The target is a winged helix-turn-helix transcriptional regulator from Thermomonosporaceae.

Target sequence: MMVELDGEAPLRVQLADLVAARIADGTYPPRTAIPSGAELAAECDVSPRTATEAVKILKARGLVRGVPGKAVIVKADALDVLESTAPEAG

Starting nanobody, numbered sequentially along the chain: EVQLVESGGGTVQPGGSLRLSCEVSGTIPGRTAWGWDRQAPGKQRELVATITRRGHTNYADSVKGRFAISRDKDKNTVYLEMNNLKPEDTAVYYCDVSNRYPDSDDEEFSWGQGTQVTVSS

Folding the sequences together gives this model.
């Protein structure tokens, strides 16, 4: 099933937020692989570049490790990171 | 430098229980998670359970509902309670600590020498 990214933020940010939400809810457990950039791009109907940029955002947030286009692994303490980086007031 | 000392292993009958302990000493910089891995003879090391500094836990499917990881912050100790043990749980169990610096893409893991758990009839 394809997921629509139809919010106001750039697609790369929306995809990164989707993956972060899946890490938060246990869909992608710590120390396991997330879907490849190609798989994420196909699921969300976005370009491979958008998926690569989303992974870079996730790495910068400290949630995952690995190389673009290869296995990308959820970091062992990702859930603590998500707890400490809650969205701004809203 | 982090040092880890596992204890509590032993031999039990199927259906039995054990509690593993891991004393963690030294400085743990930055972001940290603790865990238990295991390695059975002839098999690759596999993740069993993790717990984060804030208490988030995760378990391998093969042990969910049977094993519980916990932490005593005051004693700097991590525990693995193992219930309803099965022969396939036989392995050397390793405590681990993931350490990393904010600017690193890699996670650093430290782990101890391991403690043997044997489940036999």
């Amino acid at each position: 099933m394809m997921v629509e990214l139809d919010g106001e933020a750039p697609l790369r940010v929306q995809l990164a937020d989707l993956v972060a939400a899946r890490i938060a809810d246990g869909t992608y457990p710590p120390r396991t692989a997330i879907p490849s950039g190609a798989e994420l791009a196909a699921e969300c109907d976005v370009s491979p570049r958008t998926a690569t940029e989303a992974v870079k955002i996730l790495k910068a947030r400290g949630l995952v490790r690995g190389v673009p286009g290869k296995a990308v692994i959820v970091k062992a303490d990702a859930l603590d990171v998500l707890e400490s980086t809650a969205p701004e007031a809203g | 430098e982090v040092q880890l000392v596992e204890s509590g292993g032993g031999t039990v009958q199927p259906g039995g229980s054990l509690r593993l302990s891991c004393e963690v000493s030294g400085t743990i910089p930055g972001r940290t998670a603790w865990g238990w891995d295991r390695q059975a003879p002839g098999k690759q090391r596999e993740l069993v359970a993790t717990i984060t500094r804030r208490g988030h836990t995760n378990y391998a499917d093969s042990v969910k509902g049977r094993f519980a990881i916990s932490r005593d912050k005051d004693k700097n100790t991590v525990y693995l309670e193992m219930n309803n043990l099965k022969p396939e749980d036989t392995a050397v169990y390793y405590c681990d600590v993931s350490n990393r610096y904010p600017d690193s893409d890699d996670e650093e893991f430290s782990w101890g020498q391991g403690t043997q758990v044997t489940v036999s009839s």

All structures and effects described here are computed, not measured by experiment.

## Mutant 1

With the starting nanobody as the template, what does T52D+D105G do?

Prediction: Predicted affinity is much lower, and the mutant cannot be placed reliably on the target. In the template, T52 in CDR2 hydrogen-bonds to target D80, while D105 in CDR3 touches target R65 and bonds to the G66 backbone. An aspartate facing D80 probably repels it, but either substitution could be responsible.

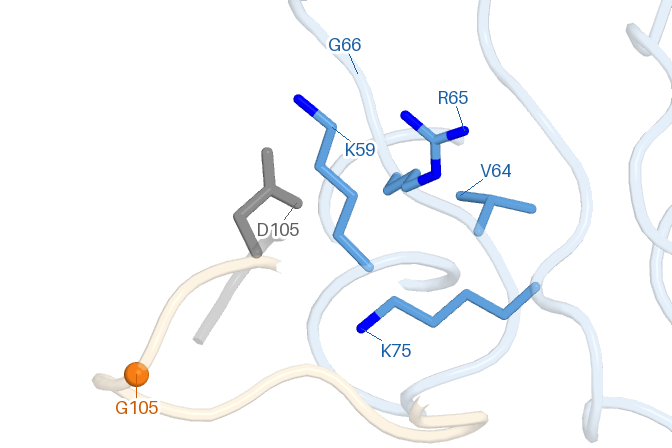
D105G overlaid on the template's pose near target R65 and G66, with the old side chain gray, the new orange and the target's residues blue. Only one of the repeated predictions is pictured each time, with dashes for its possible hydrogen bonds; the discussion ignores those that don't recur across predictions.

## Mutant 2

How does R31V+E107D compare with the template?

Prediction: Predicted affinity is about the same, so the template stays. In CDR1, binder R31 gives up a salt bridge to target D77 and contacts with G62 and V81. In CDR3, the shorter D107 loses the salt bridge to target R65 but still hydrogen-bonds to the A76 backbone. The lost contacts may be dispensable, or the substitutions may offset each other.

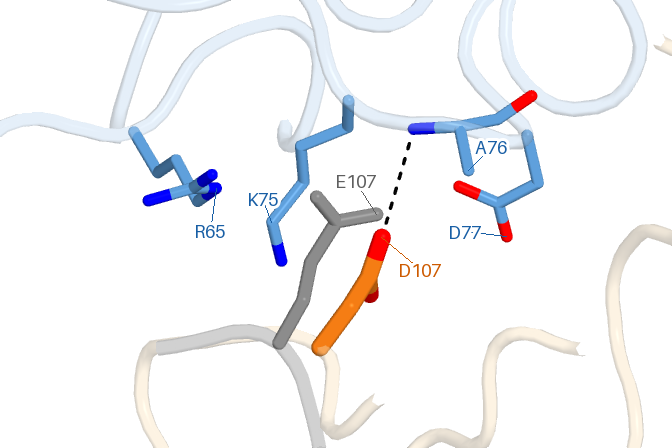
E107D beside target R65, K75, A76 and D77.

## Mutant 3

What follows from R100N in CDR3?

Prediction: Predicted affinity is higher, and R100N enters the template. The arginine forms a salt bridge with target D77 but also lies against the positive K75. Asparagine rests against D77 without a charge, so relief from repulsion plausibly outweighs the lost bridge.

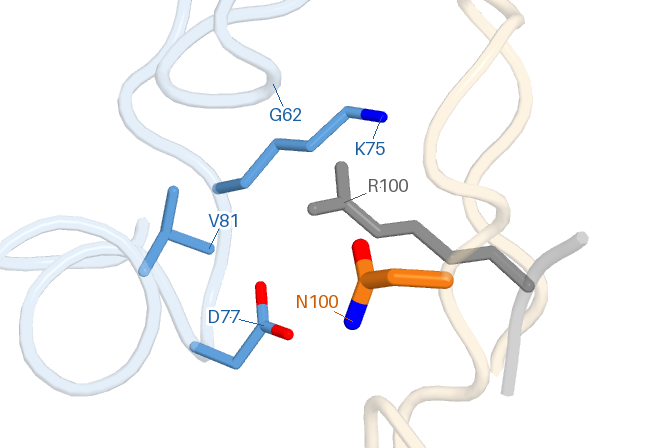
R100N with target K75 and D77.

## Mutant 4

How does H56Y+N100E fare?

Prediction: The pair has lower predicted affinity. In CDR2, Y56 keeps the histidine's contact with target L79 and hydrogen bond to E83, but no longer touches D80. Binder E100 exchanges contact with target D77 for a salt bridge to K75. An acid so near D77 may be unfavorable, though neither substitution is tested alone.

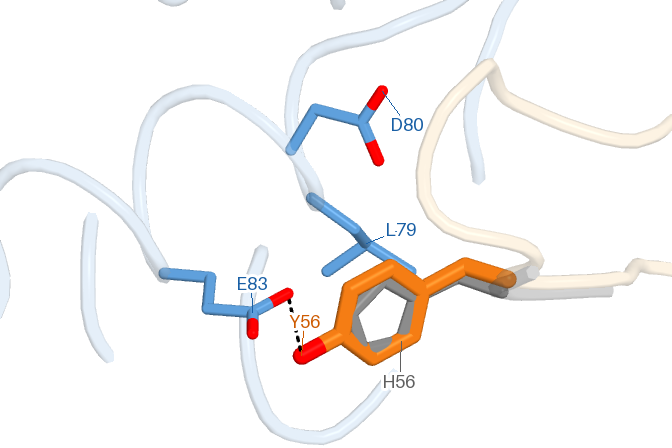
H56Y beside target L79, D80 and E83.

## Mutant 5

What is the effect of D96N in CDR3?

Prediction: Predicted affinity is higher, and the template takes on D96N. A salt bridge to target R31 dwindles to a glancing contact, while the binder's own R31 gains contact with target G62. Binder D37 already pairs with target R31 in the starting design, so a second acid may cost more to strip of water than it returns.

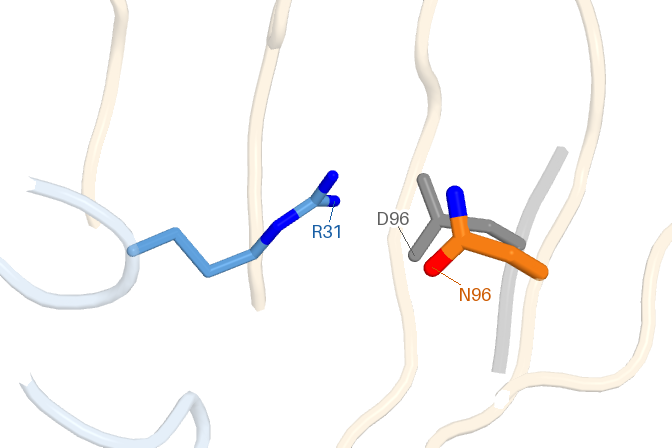
D96N next to target R31.

## Mutant 6

Does T52V make a difference?

Prediction: Yes, predicted affinity is lower. Valine, similar in size to threonine, touches target D77 and D80 but has no hydroxyl to bond with D80. That missing bond is the likely cost, although binder R31 also loses contact with target G62.

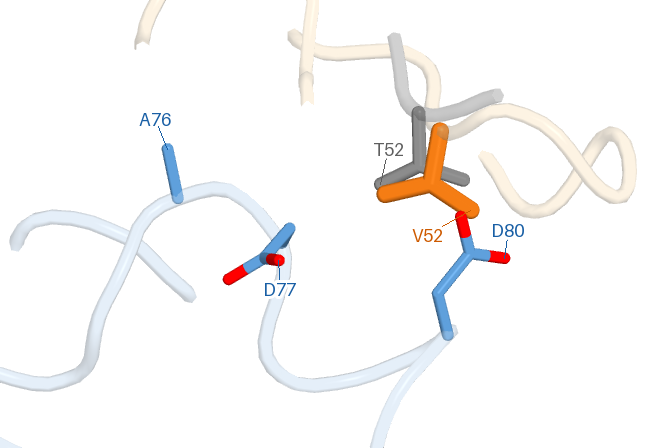
T52V among target A76, D77 and D80.

## Mutant 7

What happens with G30K+S98V?

Prediction: This mutant has higher predicted affinity and becomes the template. In CDR3, S98 only grazes target A76, whereas valine settles against it, and binder T52 gains contact with target D77. Position 30 in CDR1 makes no lasting contact before or after. Nonpolar packing on the alanine is a reasonable explanation, but G30K may contribute.

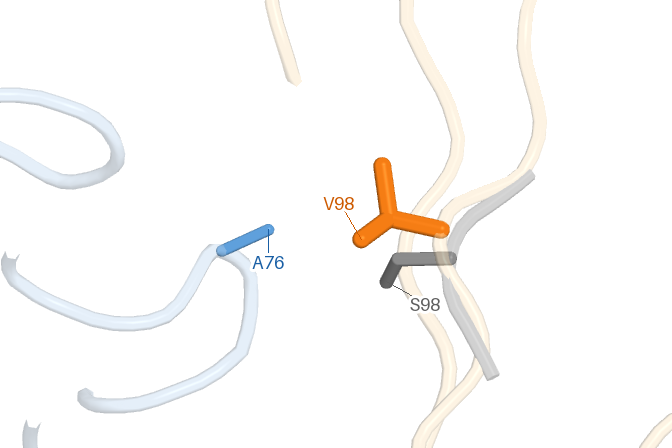
S98V beside target A76.

## Mutant 8

What does T52V do in this new template?

Prediction: Predicted affinity is again lower. Both side chains touch target D77 and D80, but valine forfeits the hydrogen bond to D80, and binder R54 loses its salt bridge to target E83. The same outcome in two backgrounds strengthens the case for the hydroxyl.

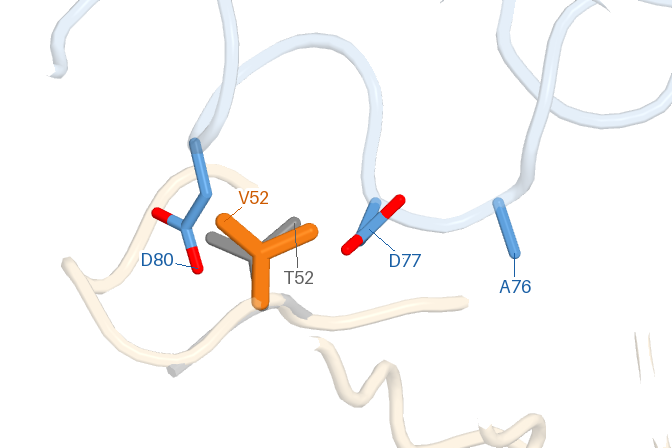
T52V with target A76, D77 and D80.

## Mutant 9

How does the template respond to F109W in CDR3?

Prediction: Predicted affinity is much lower. Either ring lies against target R31, but the surroundings shift: binder A33, V98 and E107 lose their packing against target D77, A76 and K75, respectively. The larger ring seems to disturb the fit, and new contacts from binder N100, Y101 and D105 apparently fail to compensate.

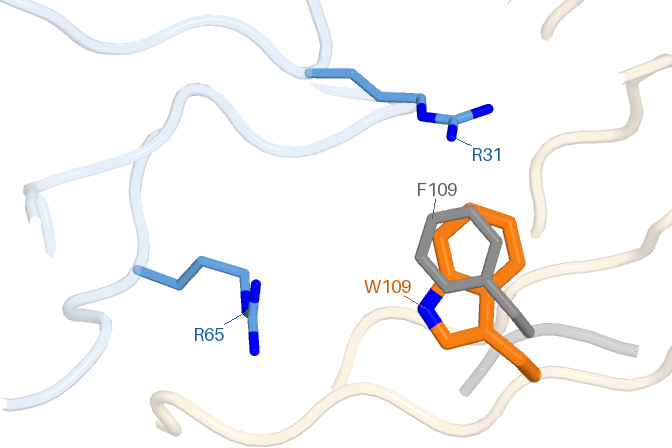
F109W near target R31 and R65.

## Mutant 10

What comes of the reversion N96D?

Prediction: It gives lower predicted affinity. The faint contact with target R31 becomes a salt bridge again, with no other contact changing. As in mutant 5, the neutral amide is preferred, which suggests that this bridge does not repay the cost of holding a charge here.

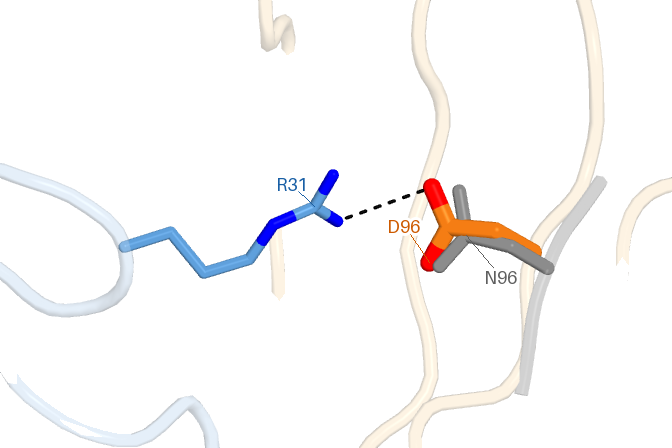
N96D beside target R31.

## Mutant 11

What about N96R at the same position?

Prediction: Predicted affinity is much lower, and no dependable binding arrangement emerges. Asparagine just brushes target R31, so a long, positive side chain would probably crowd and repel that arginine.

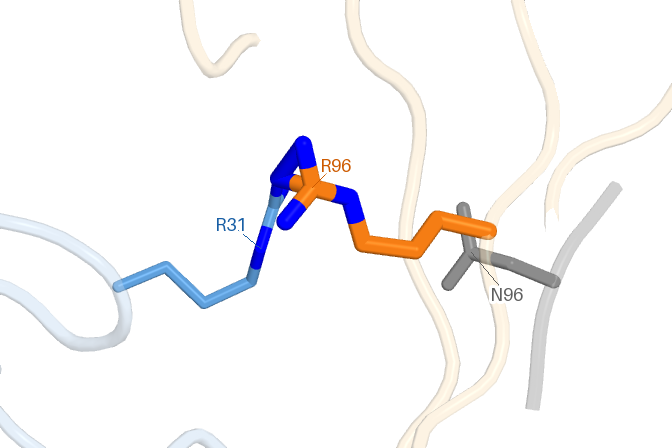
N96R with target R31.

## Mutant 12

What does H56F change?

Prediction: Predicted affinity is essentially unchanged, and the template keeps H56. Phenylalanine loses the hydrogen bond to target E83 but lies against both L79 and E83. A ring may be enough here, which hints, without proving it, that N100E is the liability in mutant 4.

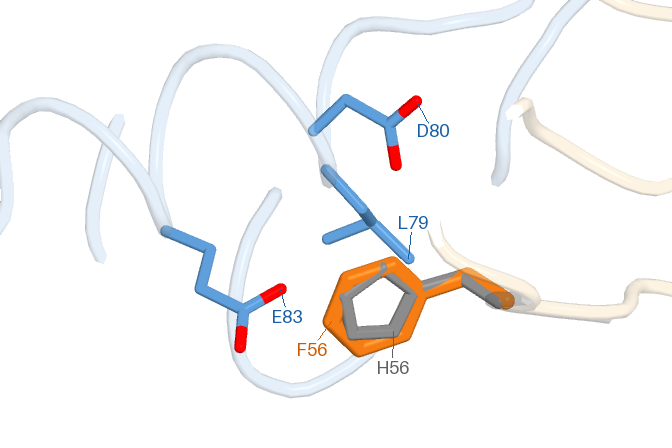
H56F near target L79, D80 and E83.

## Mutant 13

How does N58F in CDR2 compare?

Prediction: It leaves predicted affinity about level and is not carried forward. Asparagine touches target P30, and phenylalanine reaches P29 as well. Aromatic rings often pair well with proline, yet the added contact brings no evident gain.

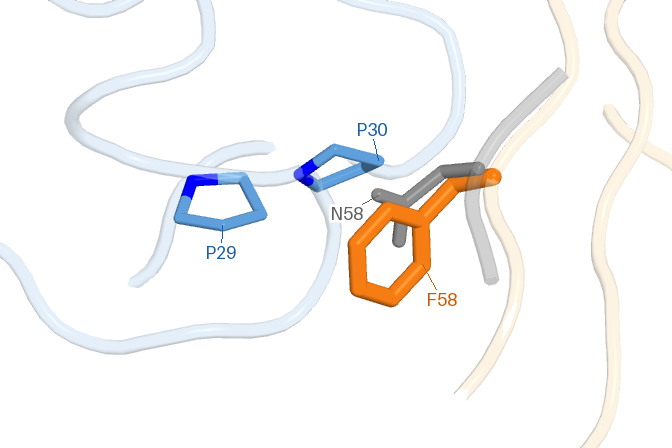
N58F beside target P29 and P30.

## Mutant 14

What results from T50K+T52L in CDR2?

Prediction: Predicted affinity is much lower, with no trustworthy model of the complex. Binder T50 lies at the edge of target R31, where lysine could be repelled, and leucine cannot supply T52's hydrogen bond to target D80. Either or both may account for the loss.

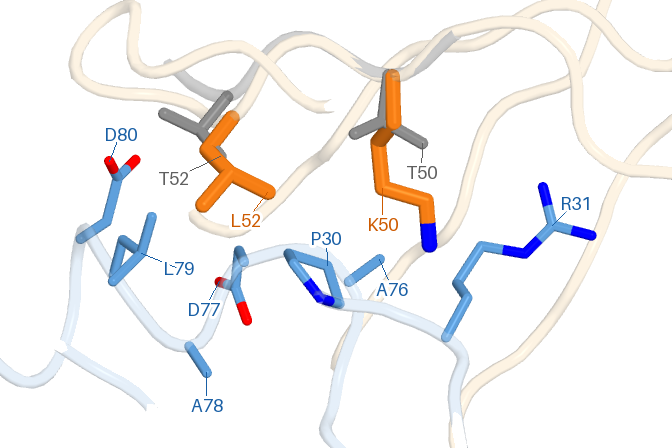
T50K+T52L overlaid on the template's pose, near target R31, D77 and D80.

## Mutant 15

Where does E107G leave the design?

Prediction: Its predicted affinity is lower. Glycine gives up the salt bridge to target R65, the packing against K75 and the hydrogen bond to the A76 backbone, although binder N100 picks up bonds to target K75 and A76. Since aspartate is tolerated in mutant 2, an acidic side chain reaching that backbone may matter more than the bridge itself.

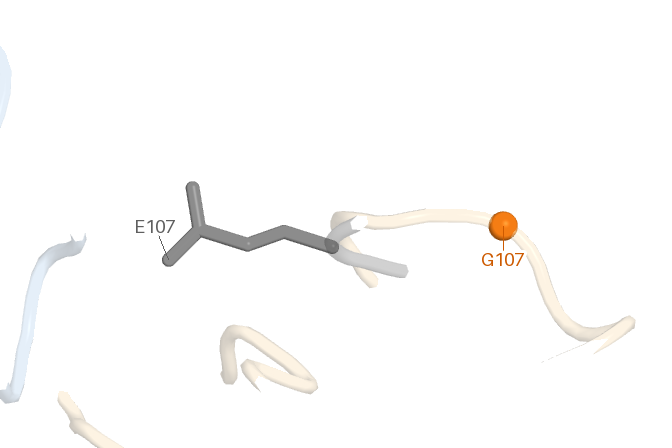
E107G with the template overlaid on the mutant's pose and no target residue near enough to draw.

## Mutant 16

What does T52I+N58R do?

Prediction: Together they give much lower predicted affinity. Binder I52 adds contact with target L79 but lacks the hydrogen bond to D80. Binder position 58 shifts from target P30 to P29, and binder A33 parts from target D77. The missing hydroxyl fits the T52V results, but the arginine's share is unknown.

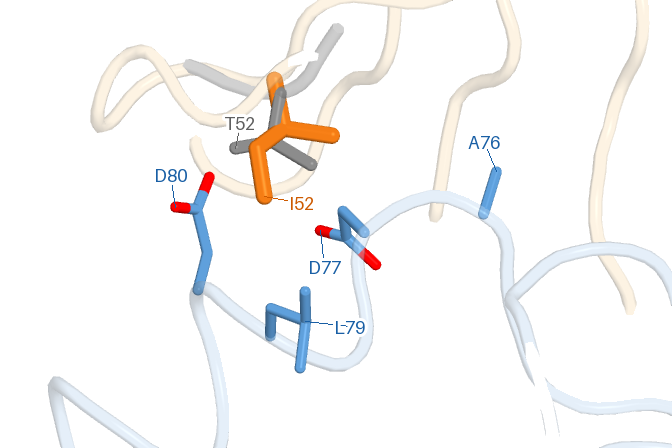
T52I among target A76, D77, L79 and D80.

## Mutant 17

What is the effect of R31Y in the binder?

Prediction: Predicted affinity is lower. Tyrosine keeps none of the arginine's contacts with target G62, D77 and V81. Binder T32 moves onto target D77, while binder A33, T52 and V98 lose packing against target D77 or A76. Valine also sheds the arginine's contacts in mutant 2, without a net penalty, so the wider disturbance is the likelier cause.

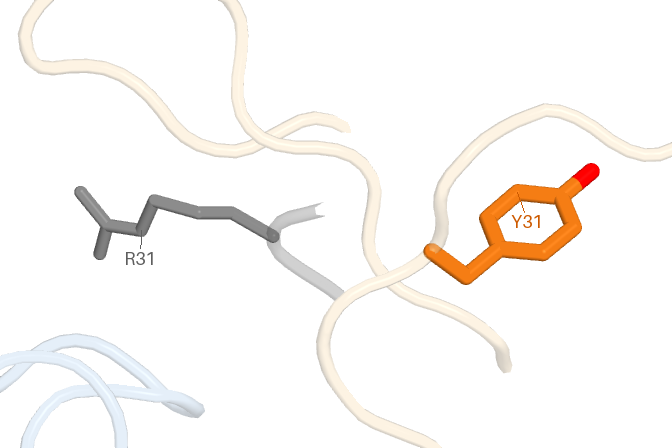
Binder R31Y with the template overlaid on the mutant's pose and no target residue within drawing range.

## What the target wants

The best design is mutant 7, which carries G30K+D96N+S98V+R100N. Its predicted affinity is much higher than the starting nanobody's, and its interface is modelled with confidence.

Final sequence: EVQLVESGGGTVQPGGSLRLSCEVSGTIPKRTAWGWDRQAPGKQRELVATITRRGHTNYADSVKGRFAISRDKDKNTVYLEMNNLKPEDTAVYYCNVVNNYPDSDDEEFSWGQGTQVTVSS

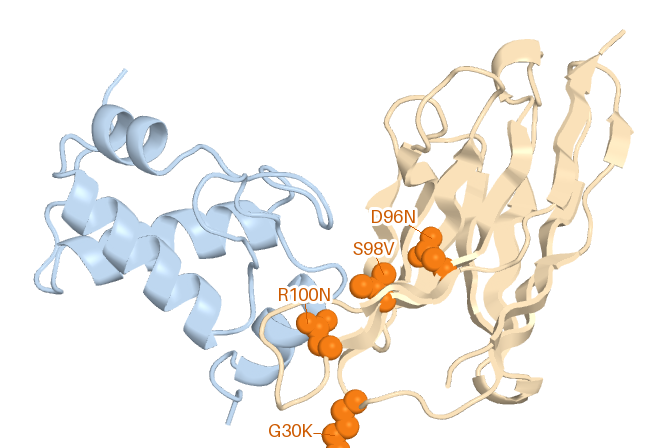
The whole final complex, with the target pale blue, the binder pale orange and the substituted side chains as orange spheres.

The predictions favor a CDR2 that hydrogen-bonds to target D80 through the T52 hydroxyl and the backbones of R53 and R54, with histidine or phenylalanine at binder position 56 against target L79. Around target R31, the design retains framework D37 and L47, both untested, and the predictions prefer neutral N96 and the smaller ring of F109.

Along target K75, A76 and D77, where opposite charges sit close together, they favor neutral asparagine at binder position 100 and an acid at 107. Valine at 98 appears to suit target A76, though it is tested only alongside G30K.

The substitutions to avoid, by these predictions, are those that remove the hydroxyl at binder position 52, put either charge at 96, or introduce tryptophan at 109, glycine at 107 or tyrosine at 31. An extra salt bridge or contact does not by itself mean higher predicted affinity.